# Mutating a minibinder against a fungal cupin

The target is a fungal Cupin 2 conserved barrel domain-containing protein.

Target sequence: MARREKEEEVRSWGFSHVFTWADGPNAYYSPHTHNGLTTHLILKGQLTIMYPGDDAPEKETFGVGSRIDVDAGRVHEVWIGDGGCTYVIGEK

Starting binder sequence: QNGPGNAIVYFTMKDDATEEDIEEFISKIRELGLIVEQVDDDVYAVAVSRVVKDDEELKKVREELAEKFKKYIKDAEANYFHPA

Predicted starting complex, target first:
């Protein structure tokens, strides 16, 4: 089962709480933060992220196989692609 | 990341589930007011709408939903989901 294999991969990176989620097309996450370091491993589709707290923020789009780490307290904004996005989340 | 609650149940569909079976399963999940998304070829993640306090409650949620949907599934797993 590919999901379980990818979850084990994220655990091997040092994340103790790991789960898989999928968002439907064009889901949107307004600027927010996490209390700890989080990681996102893209399994299907695309996700676009921006850090509005940066001096010159730019959107960056990631697809299958990408790992996206978000530091604790870093404000980020997310757009899910037209085909949705399935990803494994790791939390410290 | 925002989410509906703090728990997910992953359902693995029966090998002989038809497209109609899967559509019916998804419809019944949504009738309960729950979010359902496909996360693997034969696996659907269902976000529970309430806060689950501990592992004992997590096990009970998994068992309740698995029994309710046993017609469609061959396995159910549960995990905590931490919405942002």
């Amino acid at each position: 089962m590919a999901r379980r294999e990818k979850e084990e991969e994220v655990r091997s990176w040092g994340f103790s709480h790991v789960f898989t989620w999928a968002d439907g097309p064009n889901a949107y996450y307004s600027p927010h933060t996490h209390n700890g370091l989080t990681t996102h491993l893209i399994l299907k589709g695309q996700l676009t992220i921006m850090y509005p707290g940066d001096d010159a923020p730019e959107k960056e789009t990631f697809g299958v196989g990408s790992r996206i780490d978000v530091d604790a307290g870093r404000v980020h904004e997310v757009w899910i692609g037209d085909g949705g996005c399935t990803y494994v989340i790791g939390e410290k | 990341q925002n989410g509906p609650g703090n728990a997910i149940v992953y359902f693995t569909m029966k090998d002989d589930a038809t497209e109609e079976d899967i559509e019916e399963f998804i419809s019944k999940i949504r009738e309960l007011g729950l979010i359902v998304e496909q996360v693997d070829d034969d696996v659907y993640a269902v976000a529970v709408s309430r806060v689950v306090k501990d592992d004992e409650e997590l096990k009970k949620v998994r068992e309740e939903l698995a029994e309710k949907f046993k017609k469609y599934i061959k396995d159910a797993e549960a995990n905590y989901f931490h919405p942002a």

All structures and binding outcomes here are computed predictions, and none comes from an experiment.

## 1. I8Y+Y10F

Both mutations sit in the binder's first strand, where I8 rests against target W21, and Y10 touches target T20 and hydrogen-bonds to its backbone. Predicted affinity decreases, so the starting design remains the baseline.

The candidate has no reliable bound arrangement. Tyrosine may crowd W21, and phenylalanine lacks a hydroxyl for hydrogen bonding, but the effects cannot be separated.

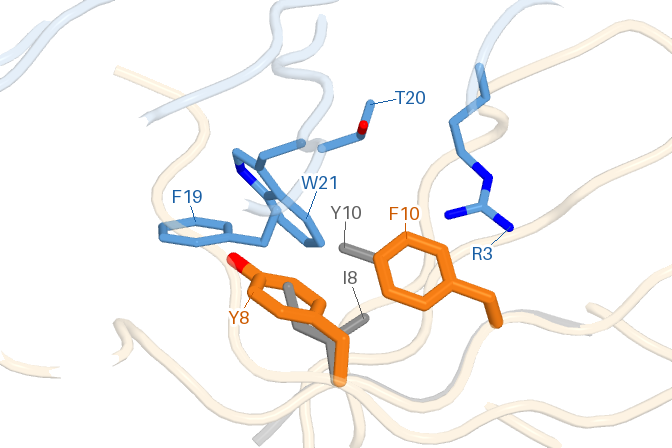
I8Y+Y10F laid onto the baseline pose near target R3, F19, T20 and W21, with old side chains in gray, new ones in orange and target residues in blue. These views use one predicted model apiece and draw its polar contacts as dashes; a bond that most other predictions lack is treated as absent in the text.

## 2. E37D

E37, in the binder's second strand, lies against target W21 and A22. Shortening it to aspartate is predicted to weaken binding, and the baseline stays.

The binder's placement becomes uncertain. Since the charge is unchanged, the likely problem is reach: aspartate has less carbon chain to lay against the tryptophan.

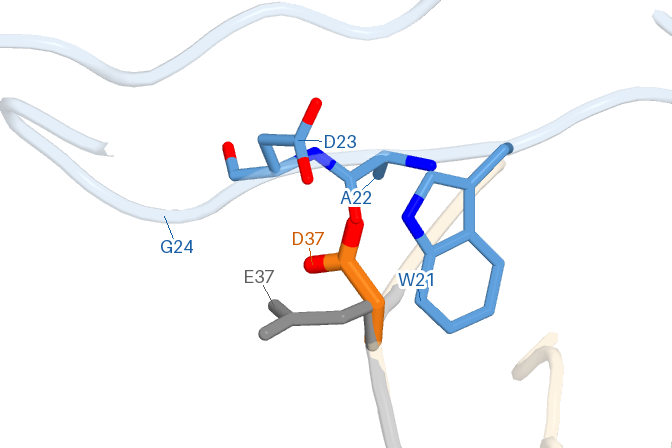
E37D laid onto the baseline pose beside target W21, A22, D23 and G24.

## 3. Q1M

The binder's first residue, Q1, sits in a loop touching target H34. With methionine there, predicted affinity is about the same, and the mutation is not kept.

M1 only grazes target S16, which suggests that the original contact with H34 contributes little.

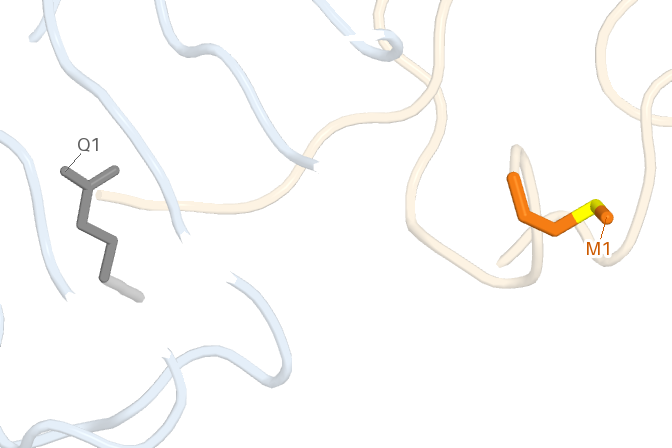
Q1M with the old binder laid onto the new pose and no target residue close enough to draw.

## 4. Y10F+D40T

Binder Y10 hydrogen-bonds to the backbone of target T20, while D40, in the second strand, touches target R3 and bonds to its backbone. Replacing both is predicted to impair binding, so neither mutation is retained.

No convincing complex forms in the model. Phenylalanine drops the hydroxyl, and threonine removes a negative charge beside an arginine. Either loss could be responsible.

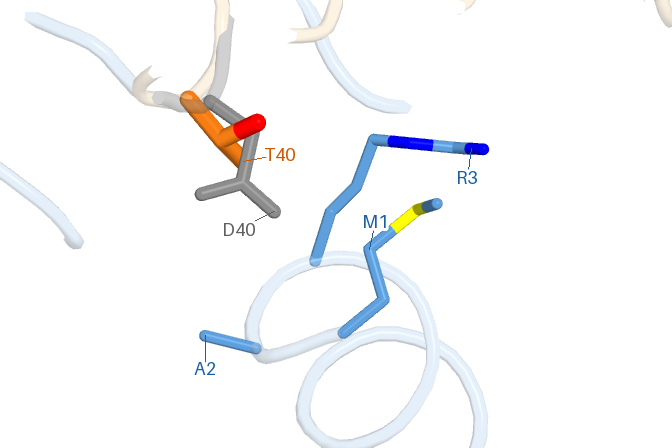
D40T laid onto the baseline pose near target M1, A2 and R3.

## 5. N79S

In the binder's fourth strand, N79 hydrogen-bonds to the backbone of target V18. Serine leaves predicted affinity essentially unchanged, and the baseline keeps its asparagine.

S79 gives up that bond and only brushes target H17 and F19, so the bond appears dispensable.

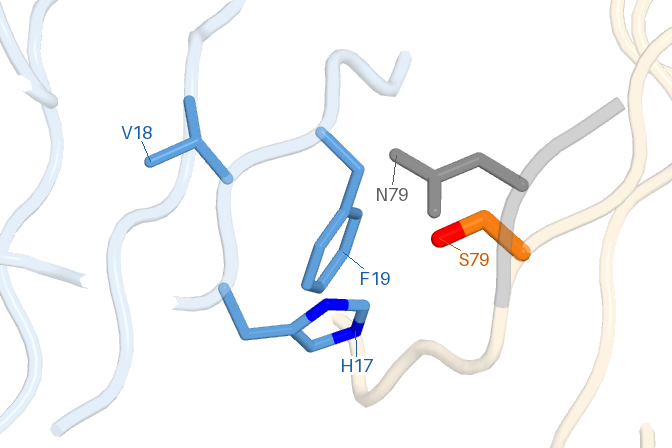
N79S beside target H17, V18 and F19.

## 6. Q1K+E77K

Lysines replace binder Q1, which touches target H34, and fourth-strand E77, which forms salt bridges with target R3 and R4. The pair is predicted to weaken binding and is discarded.

The candidate cannot be placed with confidence. Repulsion between K77 and the arginines is a plausible cause, though this comparison cannot exclude a role for K1.

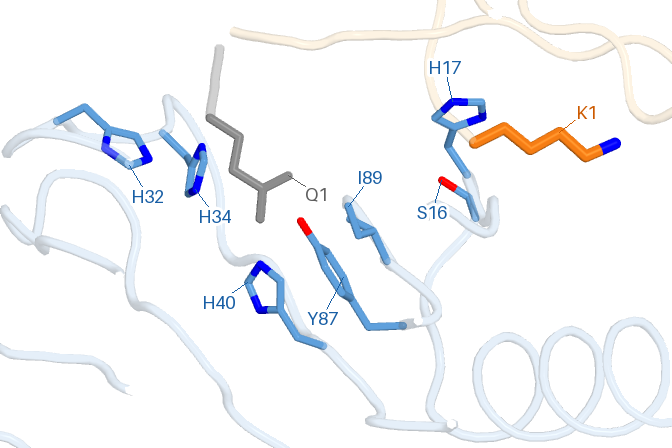
Q1K laid onto the baseline pose, with target residues including H17, H32 and H34.

## 7. E77K

This candidate changes only binder E77, the acidic partner of target R3 and R4. Predicted affinity decreases, leaving the baseline in place.

Again no dependable pose emerges. The charge reversal is harmful without Q1K, probably because it turns attraction to the target's helical arginines into repulsion.

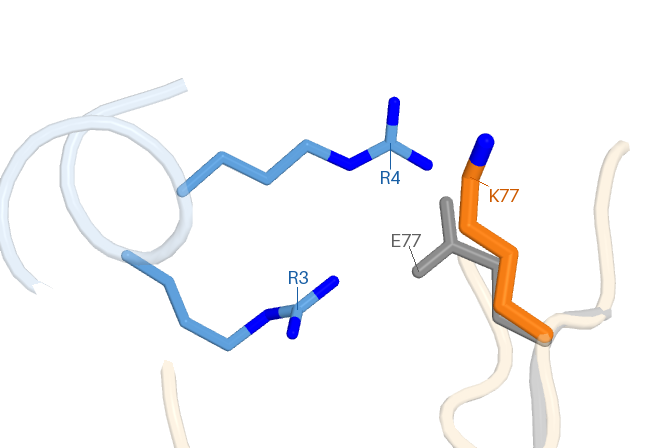
E77K laid onto the baseline pose next to target R3 and R4.

## 8. E37R

Binder E37, which lies against target W21 and A22, becomes a longer, positively charged arginine. The mutation is predicted to strengthen binding and joins the baseline.

R37 touches the same residues, so the contacts alone do not explain the gain. Given the result with aspartate, length may matter, as arginine can stretch along an aromatic ring. Its charge may also suit nearby target D23.

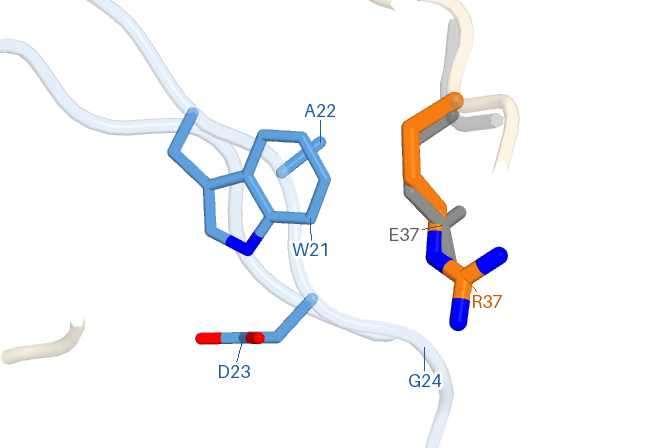
E37R beside target W21, A22, D23 and G24.

## 9. V39R

V39, in the binder's second strand, nestles against target T20 and W21. With arginine in its place, predicted affinity decreases sharply, and the valine stays.

The model finds no trustworthy binding mode. A compact hydrophobic side chain probably fits here, whereas arginine brings bulk and a charge that is costly to bury.

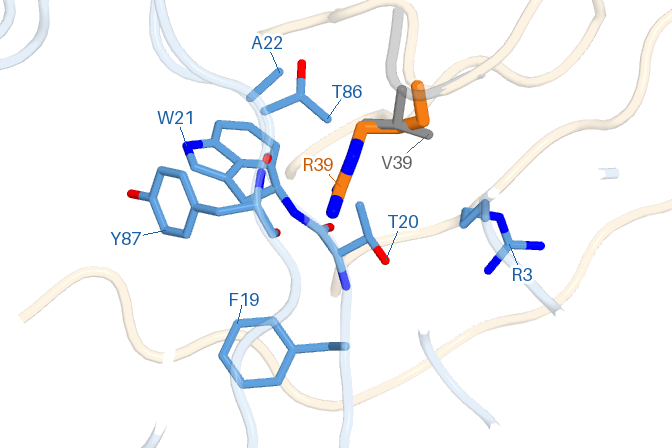
V39R laid onto the baseline pose, with target residues including R3, T20 and W21.

## 10. E77G+F81Y

Both positions belong to the binder's fourth strand: E77 pairs with target R3 and R4, and F81 leans on target F19 and W21. The combination is predicted to impair binding severely and is dropped.

The bound geometry is left unresolved. Glycine cannot make the salt bridges and may loosen the strand, while tyrosine adds a polar hydroxyl among aromatic rings. Their shares of the loss are unknown.

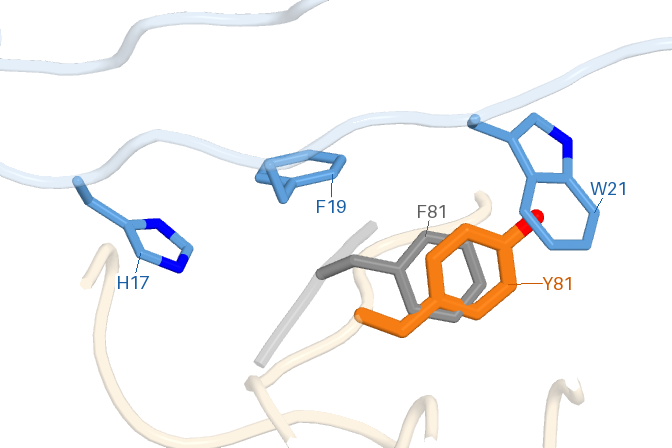
F81Y laid onto the baseline pose near target H17, F19 and W21.

## 11. A84L

A84 ends the binder's terminal loop, touching target Y87 and hydrogen-bonding through its own backbone to target H32 and H34. Leucine here is predicted to improve binding, and it is carried forward with E37R.

L84 keeps the bond to H32 and settles against target Y29, H40, V78 and Y87. Binder H82 also gains contact with target F19. The larger side chain likely fills a mostly hydrophobic pocket that alanine leaves open.

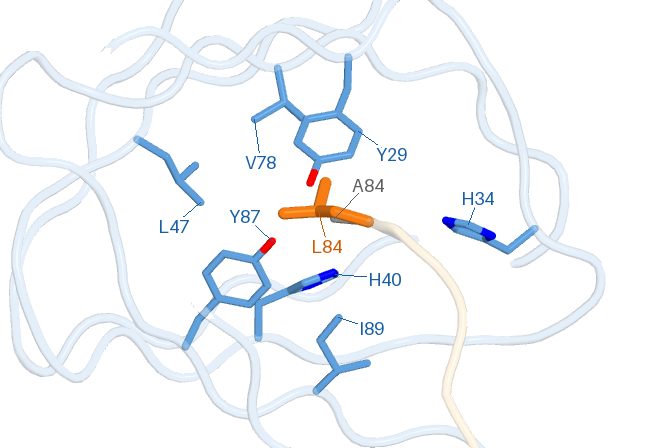
A84L among target residues including Y29, H40, V78 and Y87.

## 12. Q38P+N79T

Q38, in the binder's second strand, only skims target A22 and T86, while binder N79 bonds to the backbone of target V18. When they become proline and threonine, predicted affinity increases, and both mutations enter the baseline.

P38 remains just as peripheral, and T79 trades its hydrogen bond for faint contact with target H17 and F19. Binder R37, however, gains a hydrogen bond to the backbone of target D23. Proline might help position its neighbor, and threonine generally suits strands, but neither can be credited alone.

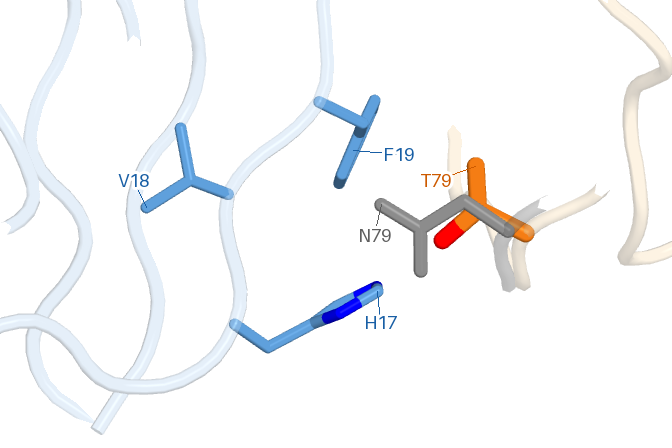
N79T beside target H17, V18 and F19.

## 13. V39K+F81W

In the current baseline, binder V39 contacts target T20 and W21, and binder F81 contacts target F19. Substituting lysine and tryptophan is predicted to weaken binding greatly, so the baseline holds.

No credible pose is found. Lysine may repeat the trouble arginine causes at position 39, although the bulkier ring at 81 could also contribute.

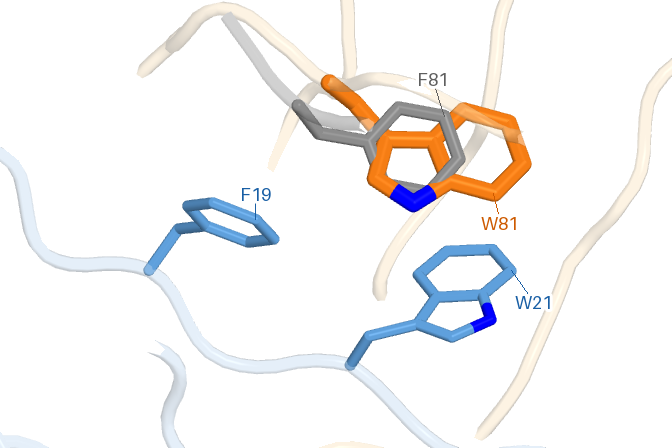
F81W laid onto the baseline pose near target F19 and W21.

## 14. A47L

From the binder's third strand, A47 touches target W21. Predicted affinity increases substantially with leucine, making this candidate the new baseline.

L47 still meets W21 and probably covers more of its broad ring than a methyl group can. Elsewhere, binder N2 and T79 come to rest against target H17, while binder L84 has no backbone bond to target H34. Part of the gain may come from these adjustments.

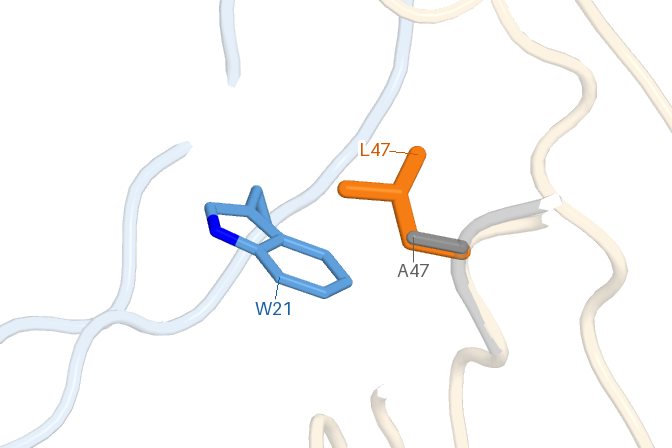
A47L next to target W21.

## 15. E20K

E20 lies in the binder's first helix and has no lasting contact with the target. Reversing its charge makes little difference to predicted affinity, and the mutation is left out.

K20 also stays clear of the target, which likely explains why either charge is tolerated.

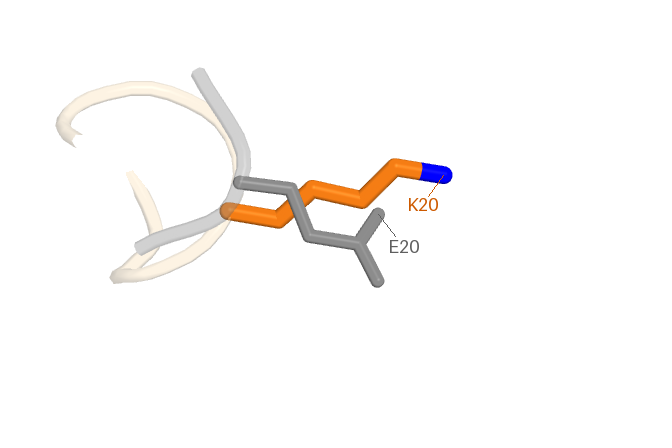
E20K, with no target residue near enough to be shown.

## 16. Y80L

Y80, in the binder's fourth strand, both presses against target H17 and bonds to it through its backbone. A change to leucine is predicted to impair binding, so tyrosine is retained.

L80 preserves the hydrogen bond but loses the packing. A flat aromatic ring seems to suit the histidine better than a branched side chain does.

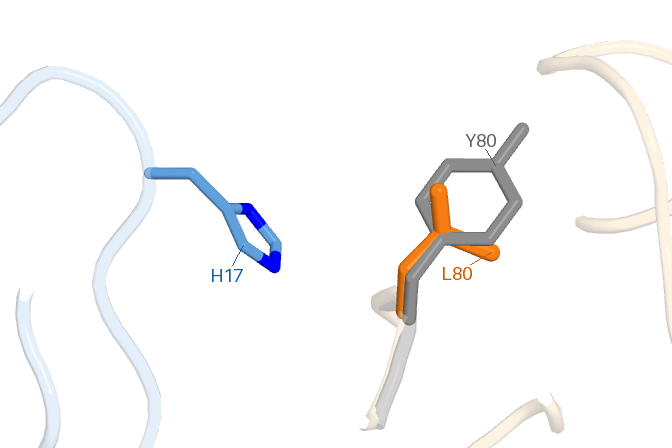
Y80L next to target H17.

## 17. I8V

Binder I8 touches target W21 from the first strand, and valine trims it by a single carbon. This is predicted to weaken binding markedly, and the baseline is unchanged.

V8 still reaches W21, but the pose shifts. Binder I35 loses its packing against target W21, as do N2 against target H17 and Y10 against target R3. A new salt bridge from binder D40 to R3 does not compensate, nor do contacts from binder T79 and F81 to target F19 and I89, respectively. Isoleucine's extra carbon may help seat the whole interface.

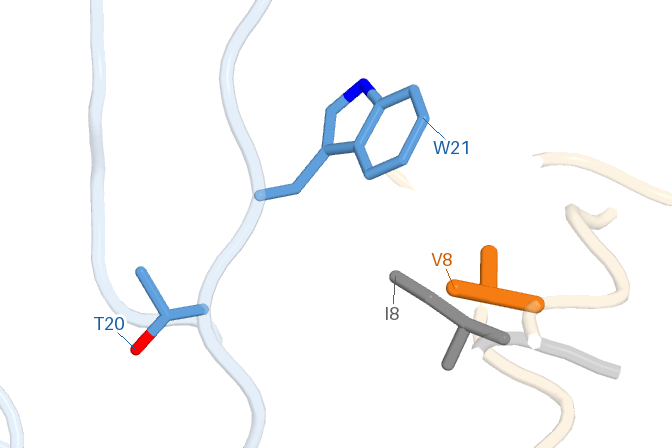
I8V beside target T20 and W21.

## 18. H82T

H82, in the binder's terminal loop, lies against target E91 and hydrogen-bonds to it. With threonine, predicted affinity decreases steeply, so histidine stays.

T82 maintains both interactions and also touches target F19. Binder T79 swaps packing against target H17 for a hydrogen bond and gains contact with F19. Meanwhile, target R3 loses its contact with binder Y10 and its salt bridge with binder E77. Those losses may matter, since the local contacts do not explain so large a drop.

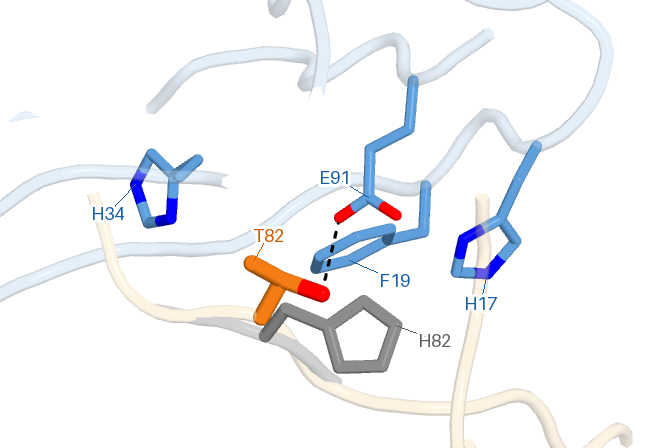
H82T among target H17, F19, H34 and E91.

## What this target wants from a binder

The best design is candidate 14, which carries E37R+Q38P+A47L+N79T+A84L and has far higher predicted affinity than the start, with a confidently modelled interface.

Final binder sequence: QNGPGNAIVYFTMKDDATEEDIEEFISKIRELGLIVRPVDDDVYAVLVSRVVKDDEELKKVREELAEKFKKYIKDAEATYFHPL

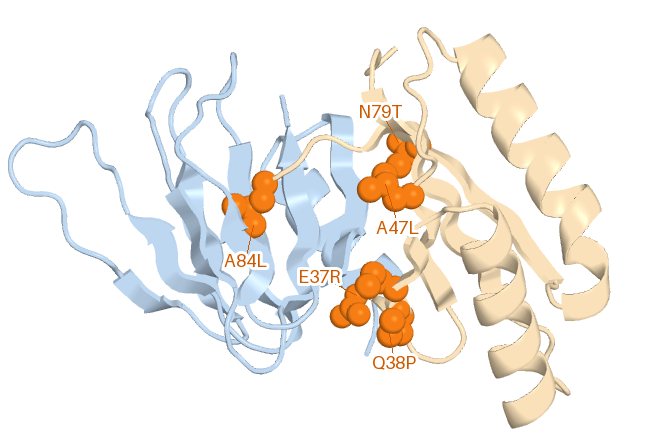
The whole final complex, with the target in pale blue, the binder in pale orange and side chains that differ from the start as orange spheres.

The predictions favor a snug hydrophobic cradle around target W21, built from binder I8, I35, V39, A45, L47 and F81. Size matters here: leucine beats alanine at 47, and isoleucine beats valine at 8. Alongside them, position 37 prefers a long arginine to either acidic residue. A second anchor is binder L84, whose hydrophobic side chain sits among target Y29, H40, V78 and Y87.

Around these anchors, the predictions favor an acidic residue at binder position 77 facing target R3 and R4, an aromatic ring at 80 against target H17, and histidine at 82 beside target E91. Binder Y10 and D40 hydrogen-bond to the target's backbone and look worth keeping, though neither is tested alone. Binder positions 1, 20 and 79 appear more forgiving.

The changes to avoid, according to the predictions, are a long positive side chain at 39, a charge reversal at 77, and smaller side chains at 8, 37, 80 or 82.